# Swapping side chains on a minibinder for an ADP ribosyltransferase domain

The target is an ADP ribosyltransferase domain-containing protein from Burkholderiales.

Target sequence: MTPMTLPLVDIYPLVYEPFDRFAAVRDSTEMLPLLPAVEVGFVIHDPLNHAHRAVNLHNNLLPSLIEAKLSALRSFKAARAEMPRLQDIPAIYEYRNSYPHYDAARVDTEMATYGRPLHPGQVLFHGGEYPRDSTGRPLTGFTRSEVFSTSLCAQVAATHSSYHTPKDVWVVRIASGSTTQAIVFGYKGQTLGHEKEVLLAKNVQFTLRGIHSDGEYTLYEVDAL

Starting minibinder: MEDERREYYRRSIRRARRVAALYGAEGPSRRERRFLFYMLRNYLDEAYTYYRFGGPSSRFFAR

In silico complex, binder last:
């Protein structure tokens, strides 16, 4: 019997409605206001636009929009209900809390035992250096030999990549036919919940679908099989 | 650098304080207060990460 595929956690559209003007706060040393500084509302309809906005924002607007969306999203609640308790995955707990000190073999065993396949079309983000060949060209296909940390929130990925060179953000889409197991973590009342993490089991096969520049950042659209 | 790290931490705390002031102010709707609370928590988590682990893209994201 094939394990049941998790429901699609579709966070789009993300809708920002600016606050009334009374609540604006300005720091005299900063050009951008902290809250409803975005004076025009916006809608994010797709993952690539989500990533573009994330690499250009310098606040916690997108993480907050994502949390508001997830709090009411039945598919997220349903996906979470299929996940193991944290006490059942102590090696993954150690991976998340003590990186890089963790037992990879035990993490892989827990992923195989408790992980569930993601729905085709699921969108995820990663903030880390995209692999390149010896001449510096991005690889068009490769397999990741270890577990792969991703987030439902592009800003989490952008923040991670912001302190590295090169500044790469991956826009990941789960392909039809993927059997890769995943664990979807909670965002409130759970250690490291702010990361909105979705952990992928080892041996995900990636195929490059597109490359985009935005300032110092490079956005890599990839399919995961 | 330690000076750069202190500045990011101080900025996160300053932003958290400003958000908290808005949260406590008269006027925000229930929706607006909930959103301000999310922002406050995210800035505090950022500051805590910086304090404990040395940066906003610490090894929490590098796994």

Every structure and every effect on binding described here is a computed prediction, with nothing measured in the lab.

## The two helices

Round 1 makes two swaps in the binder, L22A and F61Y. L22, on the first helix, only grazes target A24, V25 and L35, while F61, in the C-terminal loop, rests on target H160.

Predicted binding is essentially unchanged, so the starting design stays. A22 settles against target F22 and V25, and Y61 lies against target E129 and H164. Both positions seem to trade their old contacts for others of similar value.

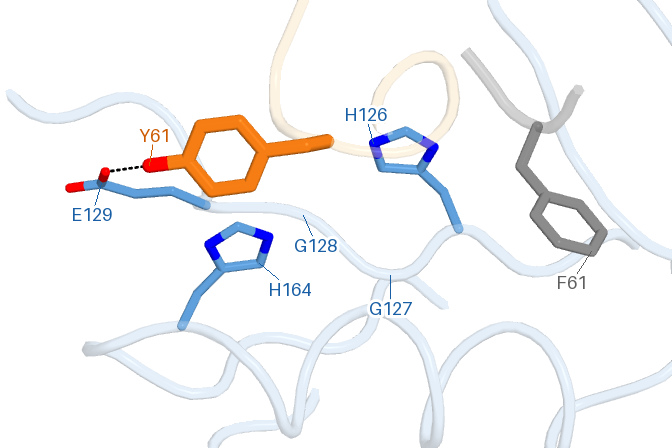
F61Y near target H126, G127, G128, E129 and H164, with the old binder laid onto the new pose, the old side chain gray, the new one orange and target residues blue. Only one of the repeated predictions is pictured each time, with dashes for its possible hydrogen bonds; the text counts only contacts that most of the models share.

Round 2 tries R15M and D45G. On the first helix, R15 leans on target L34 and hydrogen bonds to the backbone of target H58. On the second, D45 sits against target H194.

The pair is expected to help a great deal, and both swaps carry forward. M15 keeps the L34 contact, the G45 backbone hydrogen bonds to H194, and binder Y48 now reaches target T191 and L192. Methionine suits a greasy neighbor, and glycine may let the helix approach more closely, though their contributions can't be separated.

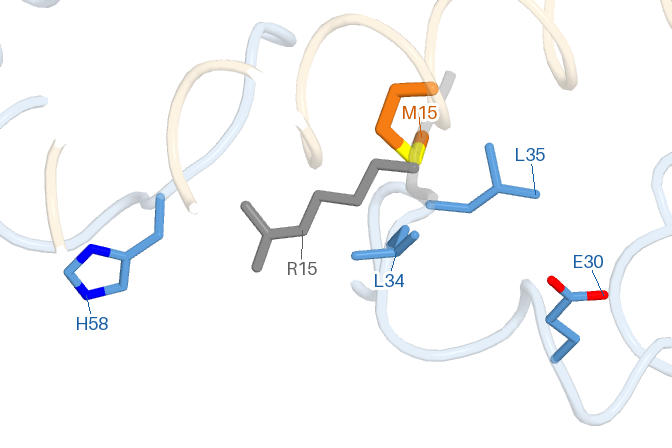
R15M with target E30, L34, L35 and H58.

Round 3 brings Y38S and L40I to the second helix. Y38 lies across target S64, E67 and A68, whereas L40 has no lasting contact with the target.

This is expected to help, and it becomes the best design so far. S38 hydrogen bonds to S64 and E67, while I40 still finds no partner. A small hydroxyl side chain probably fits this polar stretch of target helix better than a bulky ring does.

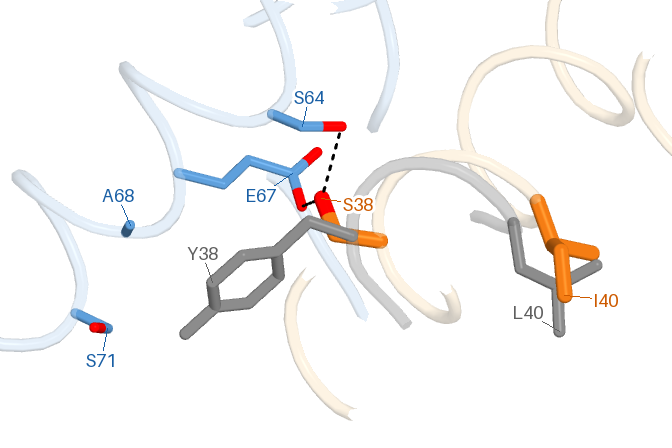
Y38S and L40I, with target S64, E67, A68 and S71.

Round 4 combines M15F and E46L. M15 rests on target L34, and E46, on the second helix, just brushes target N60 and H194.

The swaps are expected to hurt and are dropped. F15 contacts target L35 in place of L34, and L46 meets H194. The rigid ring may fit less well than flexible methionine, but the contacts don't reveal which swap is responsible.

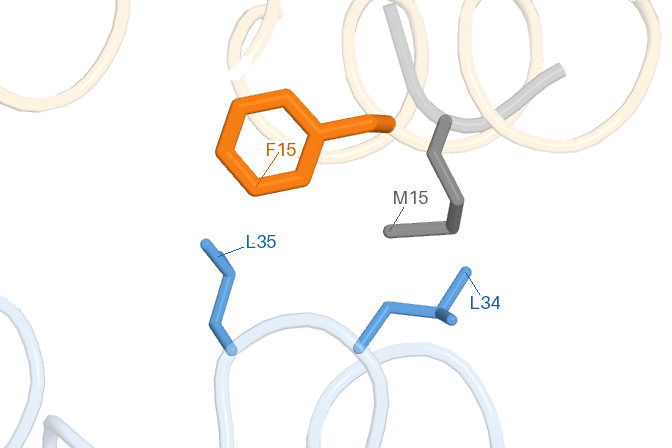
M15F beside target L34 and L35.

## The C-terminal loop and the middle of the second helix

Round 5 tries E46L with two loop swaps, S58P and A62D. All three old residues make only glancing contact: E46 with target N60 and H194, and S58 and A62 with target Y99.

Together they are expected to help, and all three are kept. L46 nestles against N60 and H194, and P58 against Y99. D62 touches and hydrogen bonds to Y99, and makes a salt bridge and a backbone hydrogen bond with target R144. These firmer contacts plausibly outweigh any repulsion between D62 and nearby target E146.

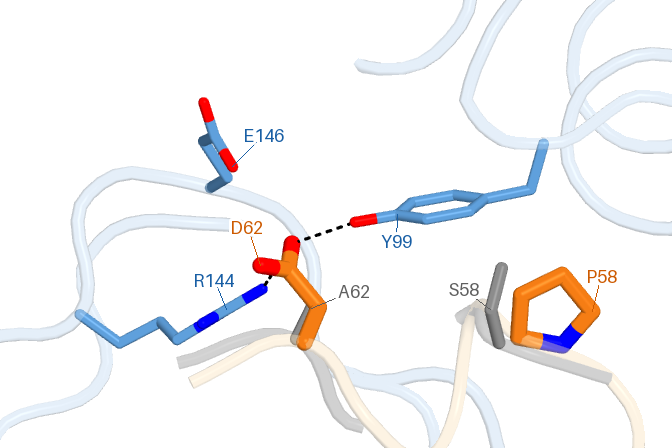
A62D and S58P with target Y99, R144 and E146.

Round 6 restores two starting residues through S38Y and L46E. S38 hydrogen bonds to target S64 and E67, and L46 lies against target N60 and H194.

Going back is expected to hurt, so serine and leucine remain. Y38 covers target S64, E67 and A68 without serine's hydrogen bonds. E46 bonds to N60 but gives up the packing on H194. Binder N42 also slips off target P63 and H194, suggesting a looser fit along the middle of the helix.

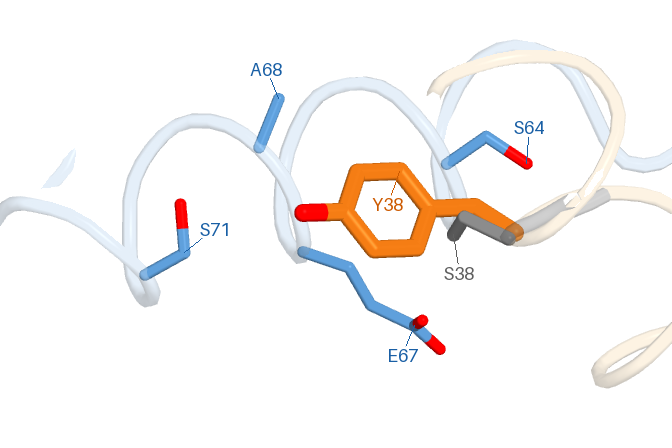
S38Y against target S64, E67, A68 and S71.

Round 7 changes the loop with P58L, F61Q and R63P. P58 sits on target Y99, F61 lies against target H160 and H164, and R63 skims target E129 and R144.

No real difference is expected, and the best design so far stands. L58 has no stable contact, Q61 only grazes H164, and P63 only grazes E129. Since the lost packing costs so little, these three side chains may be secondary to the loop's grip.

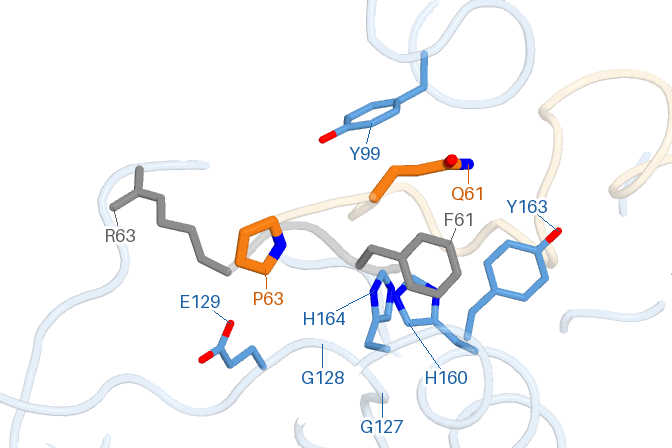
F61Q and R63P among target residues including Y99, E129, H160 and H164.

Round 8 introduces N42S and G54A. N42, on the second helix, touches target P63 and H194 and hydrogen bonds to target S64, E67 and K196. G54, in the loop, has no regular partner.

This is expected to hurt badly, and neither swap stays. The binder shifts its pose, and S42 makes only faint contacts. Serine is probably too short to replace an amide that both donates and accepts hydrogen bonds, although losing the flexible glycine could also matter.

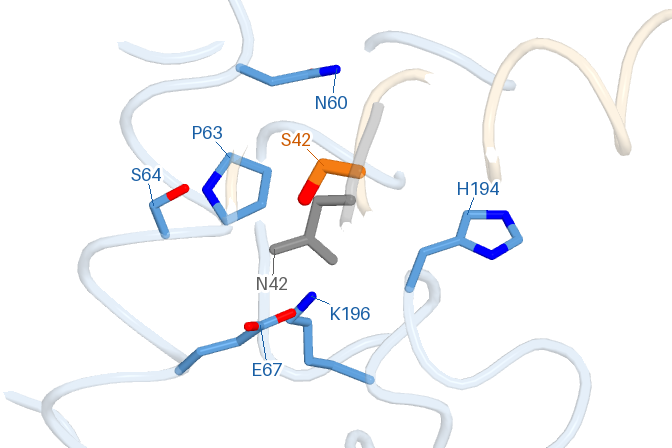
N42S with target N60, P63, S64, E67, H194 and K196.

## The patch around target F19

Round 9 pairs E32Y with G54Q. E32, early in the second helix, rests on target F19, while G54 makes no consistent contact.

The combination is expected to hurt and is set aside. Y32 spreads over target F19, F22 and A37, and Q54 gains nothing. Meanwhile binder L36 loses F19 and binder F60 loses target V156. The tyrosine may displace its neighbor, or the loop may need glycine to turn comfortably.

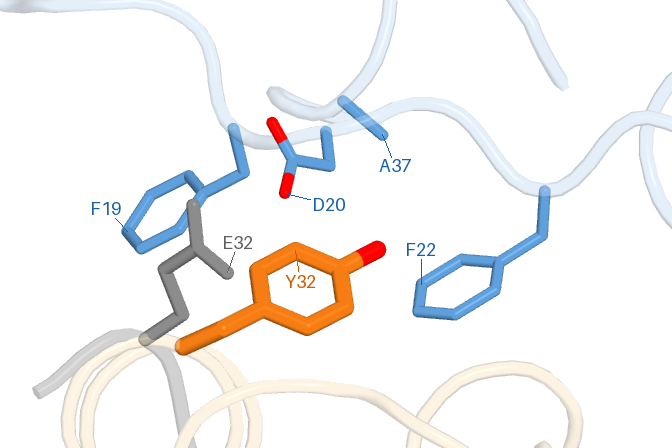
E32Y near target F19, D20, F22 and A37.

Round 10 tests F35L, L46V and P58F. F35, on the second helix, occupies a mostly hydrophobic patch formed by target F19, L61, S64 and L65. L46 contacts target N60 and H194, and P58 contacts target Y99.

The trio is expected to hurt severely and is discarded. The leucine at 35 keeps those partners and adds target Y16, F58 stays on Y99, and V46 hardly reaches H194. Binder F60 also loses its backbone hydrogen bond to target G128. Valine's short reach may contribute, and leucine may fill the patch less well than a flat ring.

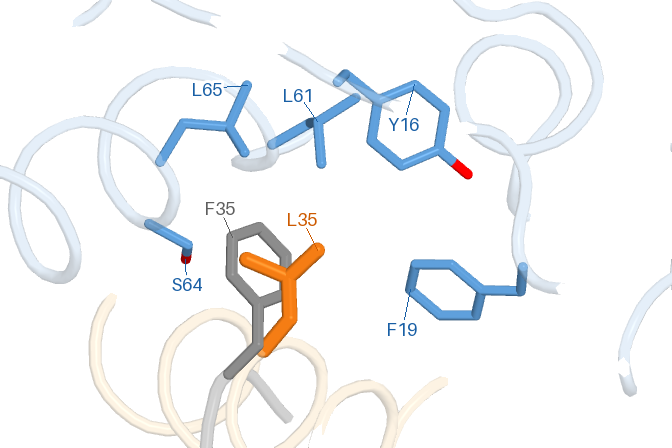
F35L with target Y16, F19, L61, S64 and L65.

Round 11 makes F35N and Y48L. F35 sits in that same patch, and Y48, farther along the helix, lies on target T191 and L192.

These swaps are expected to hurt greatly, so both aromatics stay. N35 merely brushes target S64 and A68, and L48 scarcely meets T191 and L192. Binder S38 and M39 each lose a hydrogen bond to S64. Shrinking two widely spaced anchors likely loosens the helix between them.

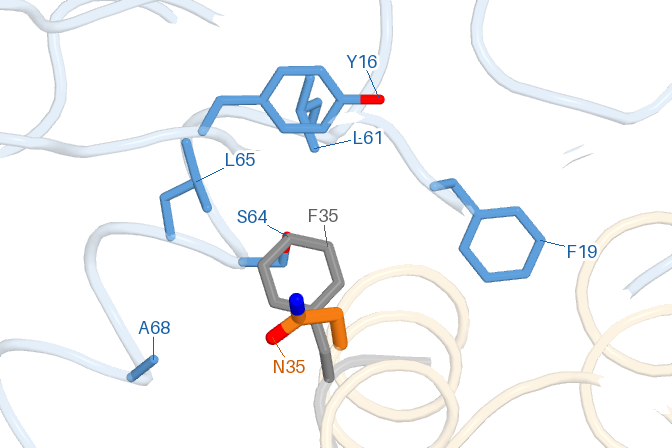
F35N amid target Y16, F19, L61, S64, L65 and A68.

## Around target S64 and N60

Round 12 joins S38Y to Y48W. S38 hydrogen bonds to target S64 and E67, and Y48 covers target T191 and L192.

The change is expected to hurt and is not adopted. Y38 lies over target S64, E67 and A68 and finds a hydrogen bond to target S71, while W48 holds only T191. As in round 6, binder N42 loses target H194, hinting that a ring at 38 disturbs the next helical turn.

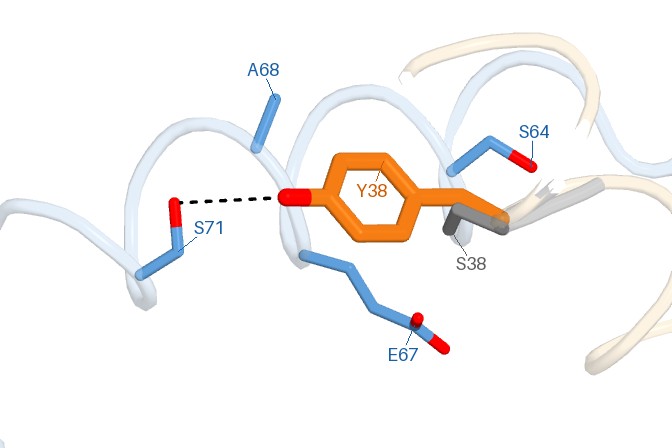
S38Y alongside target S64, E67, A68 and S71.

Round 13 adds two charges with M39K and L46E. M39 touches target P36 and hydrogen bonds through its backbone to target S64. L46 rests on target N60 and H194.

Expected to hurt by a wide margin, the pair is dropped. K39 keeps the backbone bond but loses P36, E46 bonds only to N60, and binder N42 loses its hydrogen bond to S64. Charged groups are costly to shield from water, which may be why nonpolar ones fare better here.

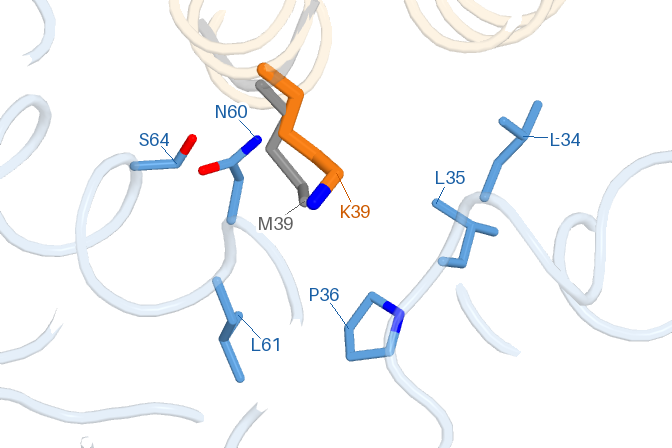
M39K with target L34, L35, P36, N60, L61 and S64.

## The first helix and neighboring contacts

Round 14 spans the binder with R18L, Y50W and P56H. R18, on the first helix, touches target M31, and Y50, on the second, touches target Y163. In the loop, P56 tucks against target T159, H160 and Y163.

The set is expected to hurt substantially and goes no further. L18 contacts target E30 and M31, and W50 stays on Y163, but H56 trades all three of proline's partners for target H164. Losing that compact, rigid contact is a plausible cause, though it isn't tested alone.

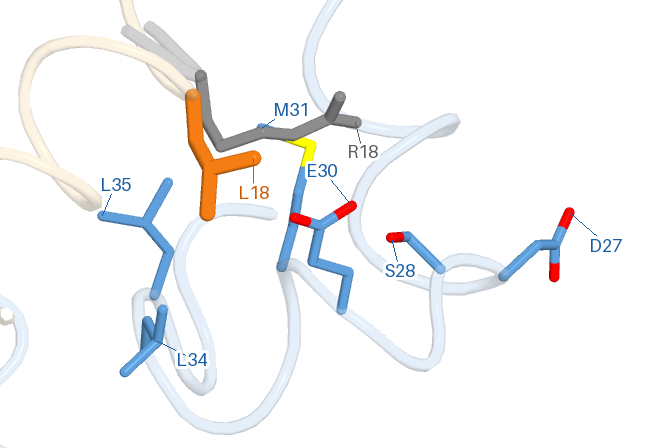
R18L near target D27, S28, E30, M31, L34 and L35.

Round 15 applies L22F, F35H and L46R. L22 leans on target L35, F35 fills the patch around target F19, and L46 meets target N60 and H194.

This is expected to hurt heavily, leaving the best design so far in place. The ring at 22 moves to target A24, V25 and M31. H35 hydrogen bonds to target S64 but loses target L61, and R46 bonds to N60. The new polar contacts apparently cannot repay the lost packing.

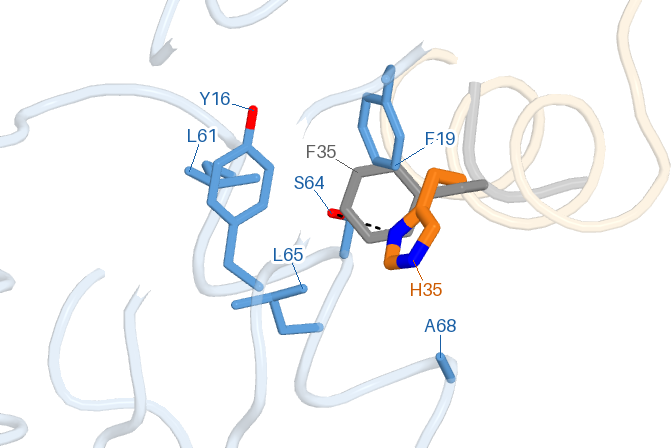
F35H with target Y16, F19, L61, S64, L65 and A68.

## Around target V156 and H160

Round 16 adds a hydroxyl to each of two loop rings, with F60Y and F61Y. F60 is surrounded by target S149, T150, S151, V156, H160, E195 and E197, and its backbone hydrogen bonds to target H126 and G128. F61 lies on target H160 and H164.

The additions are expected to hurt sharply and are rejected. Y60 now presses on H126 but loses S151, V156, E197 and the G128 bond, while Y61 keeps only H164. Because F61Y is part of a neutral pair in round 1, the likelier cause is F60Y, whose pocket may have no room for a hydroxyl.

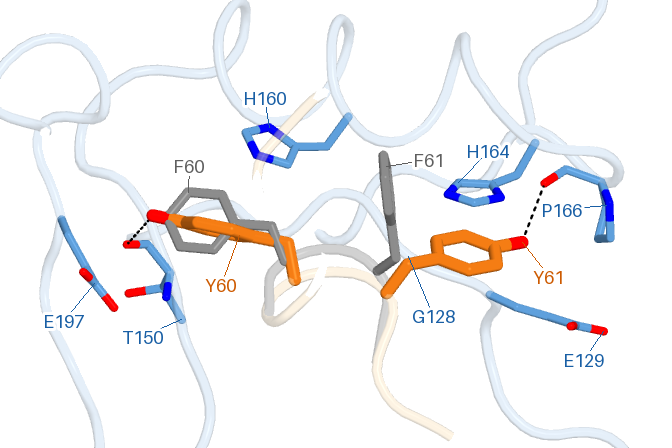
F60Y and F61Y among target G128, E129, T150, H160, H164, P166 and E197.

Round 17 tries E32H and L46F. E32 sits on target F19, and L46 on target N60 and H194.

The pair is expected to hurt a great deal, and neither is kept. H32 retains F19, and F46 adds target T159 to leucine's partners. However, binder N42 loses H194, binder F60 loses target V156, and binder Y8 loses target Y163. The larger ring may be wedging nearby contacts apart.

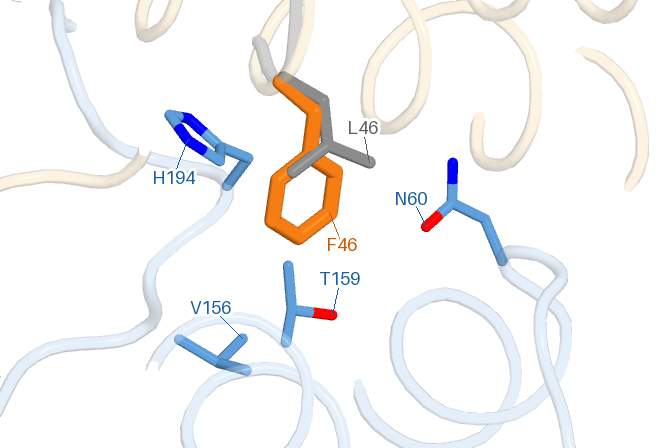
L46F with target N60, V156, T159 and H194.

## What this target wants from a binder

The best design overall comes from round 5 and carries R15M, Y38S, L40I, D45G, E46L, S58P and A62D. It is predicted to bind far better than the starting design, with a confidently modelled interface.

Final sequence: MEDERREYYRRSIRMARRVAALYGAEGPSRRERRFLFSMIRNYLGLAYTYYRFGGPSPRFFDR

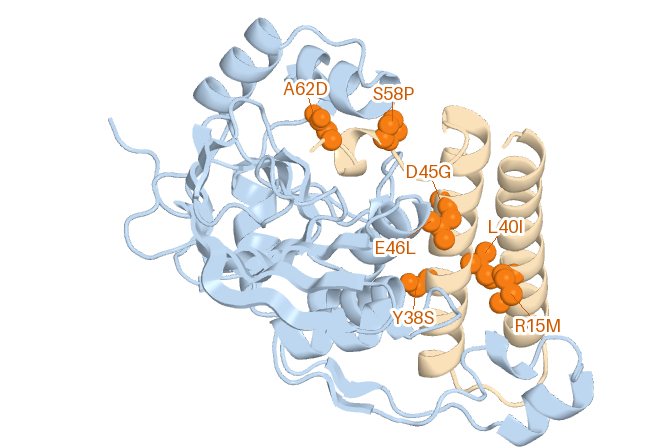
The whole final complex, with the target pale blue, the binder pale orange and side chains that differ from the start as orange spheres.

Every round changes several residues, so preferences at single positions are inferences. Along the binder's second helix, the predictions favor phenylalanine at 35 against target F19, L61 and L65, followed by serine at 38 and asparagine at 42 to hydrogen bond with target S64 and E67. They favor methionine at 39 beside target P36, glycine at 45 and leucine at 46 beside target H194, and tyrosine at 48 over target T191 and L192. On the first helix, methionine at 15 suits target L34.

In the binder's loop, the predictions favor proline at 56, phenylalanine in the pocket at 60, and aspartate at 62 facing target R144. Binder R59, never swapped, forms salt bridges with target E195 and E197. Positions 58, 61 and 63 appear more forgiving.

The predictions disfavor designs with a bulky ring at binder position 15, 32 or 38, a smaller or polar residue at 35, a shorter one at 42, a charge at 39 or 46, or tyrosine at 60. Designs that replace G54, or put valine or phenylalanine at 46, also fare worse. Overall, they favor side chains sized to fit without disturbing their neighbors' contacts.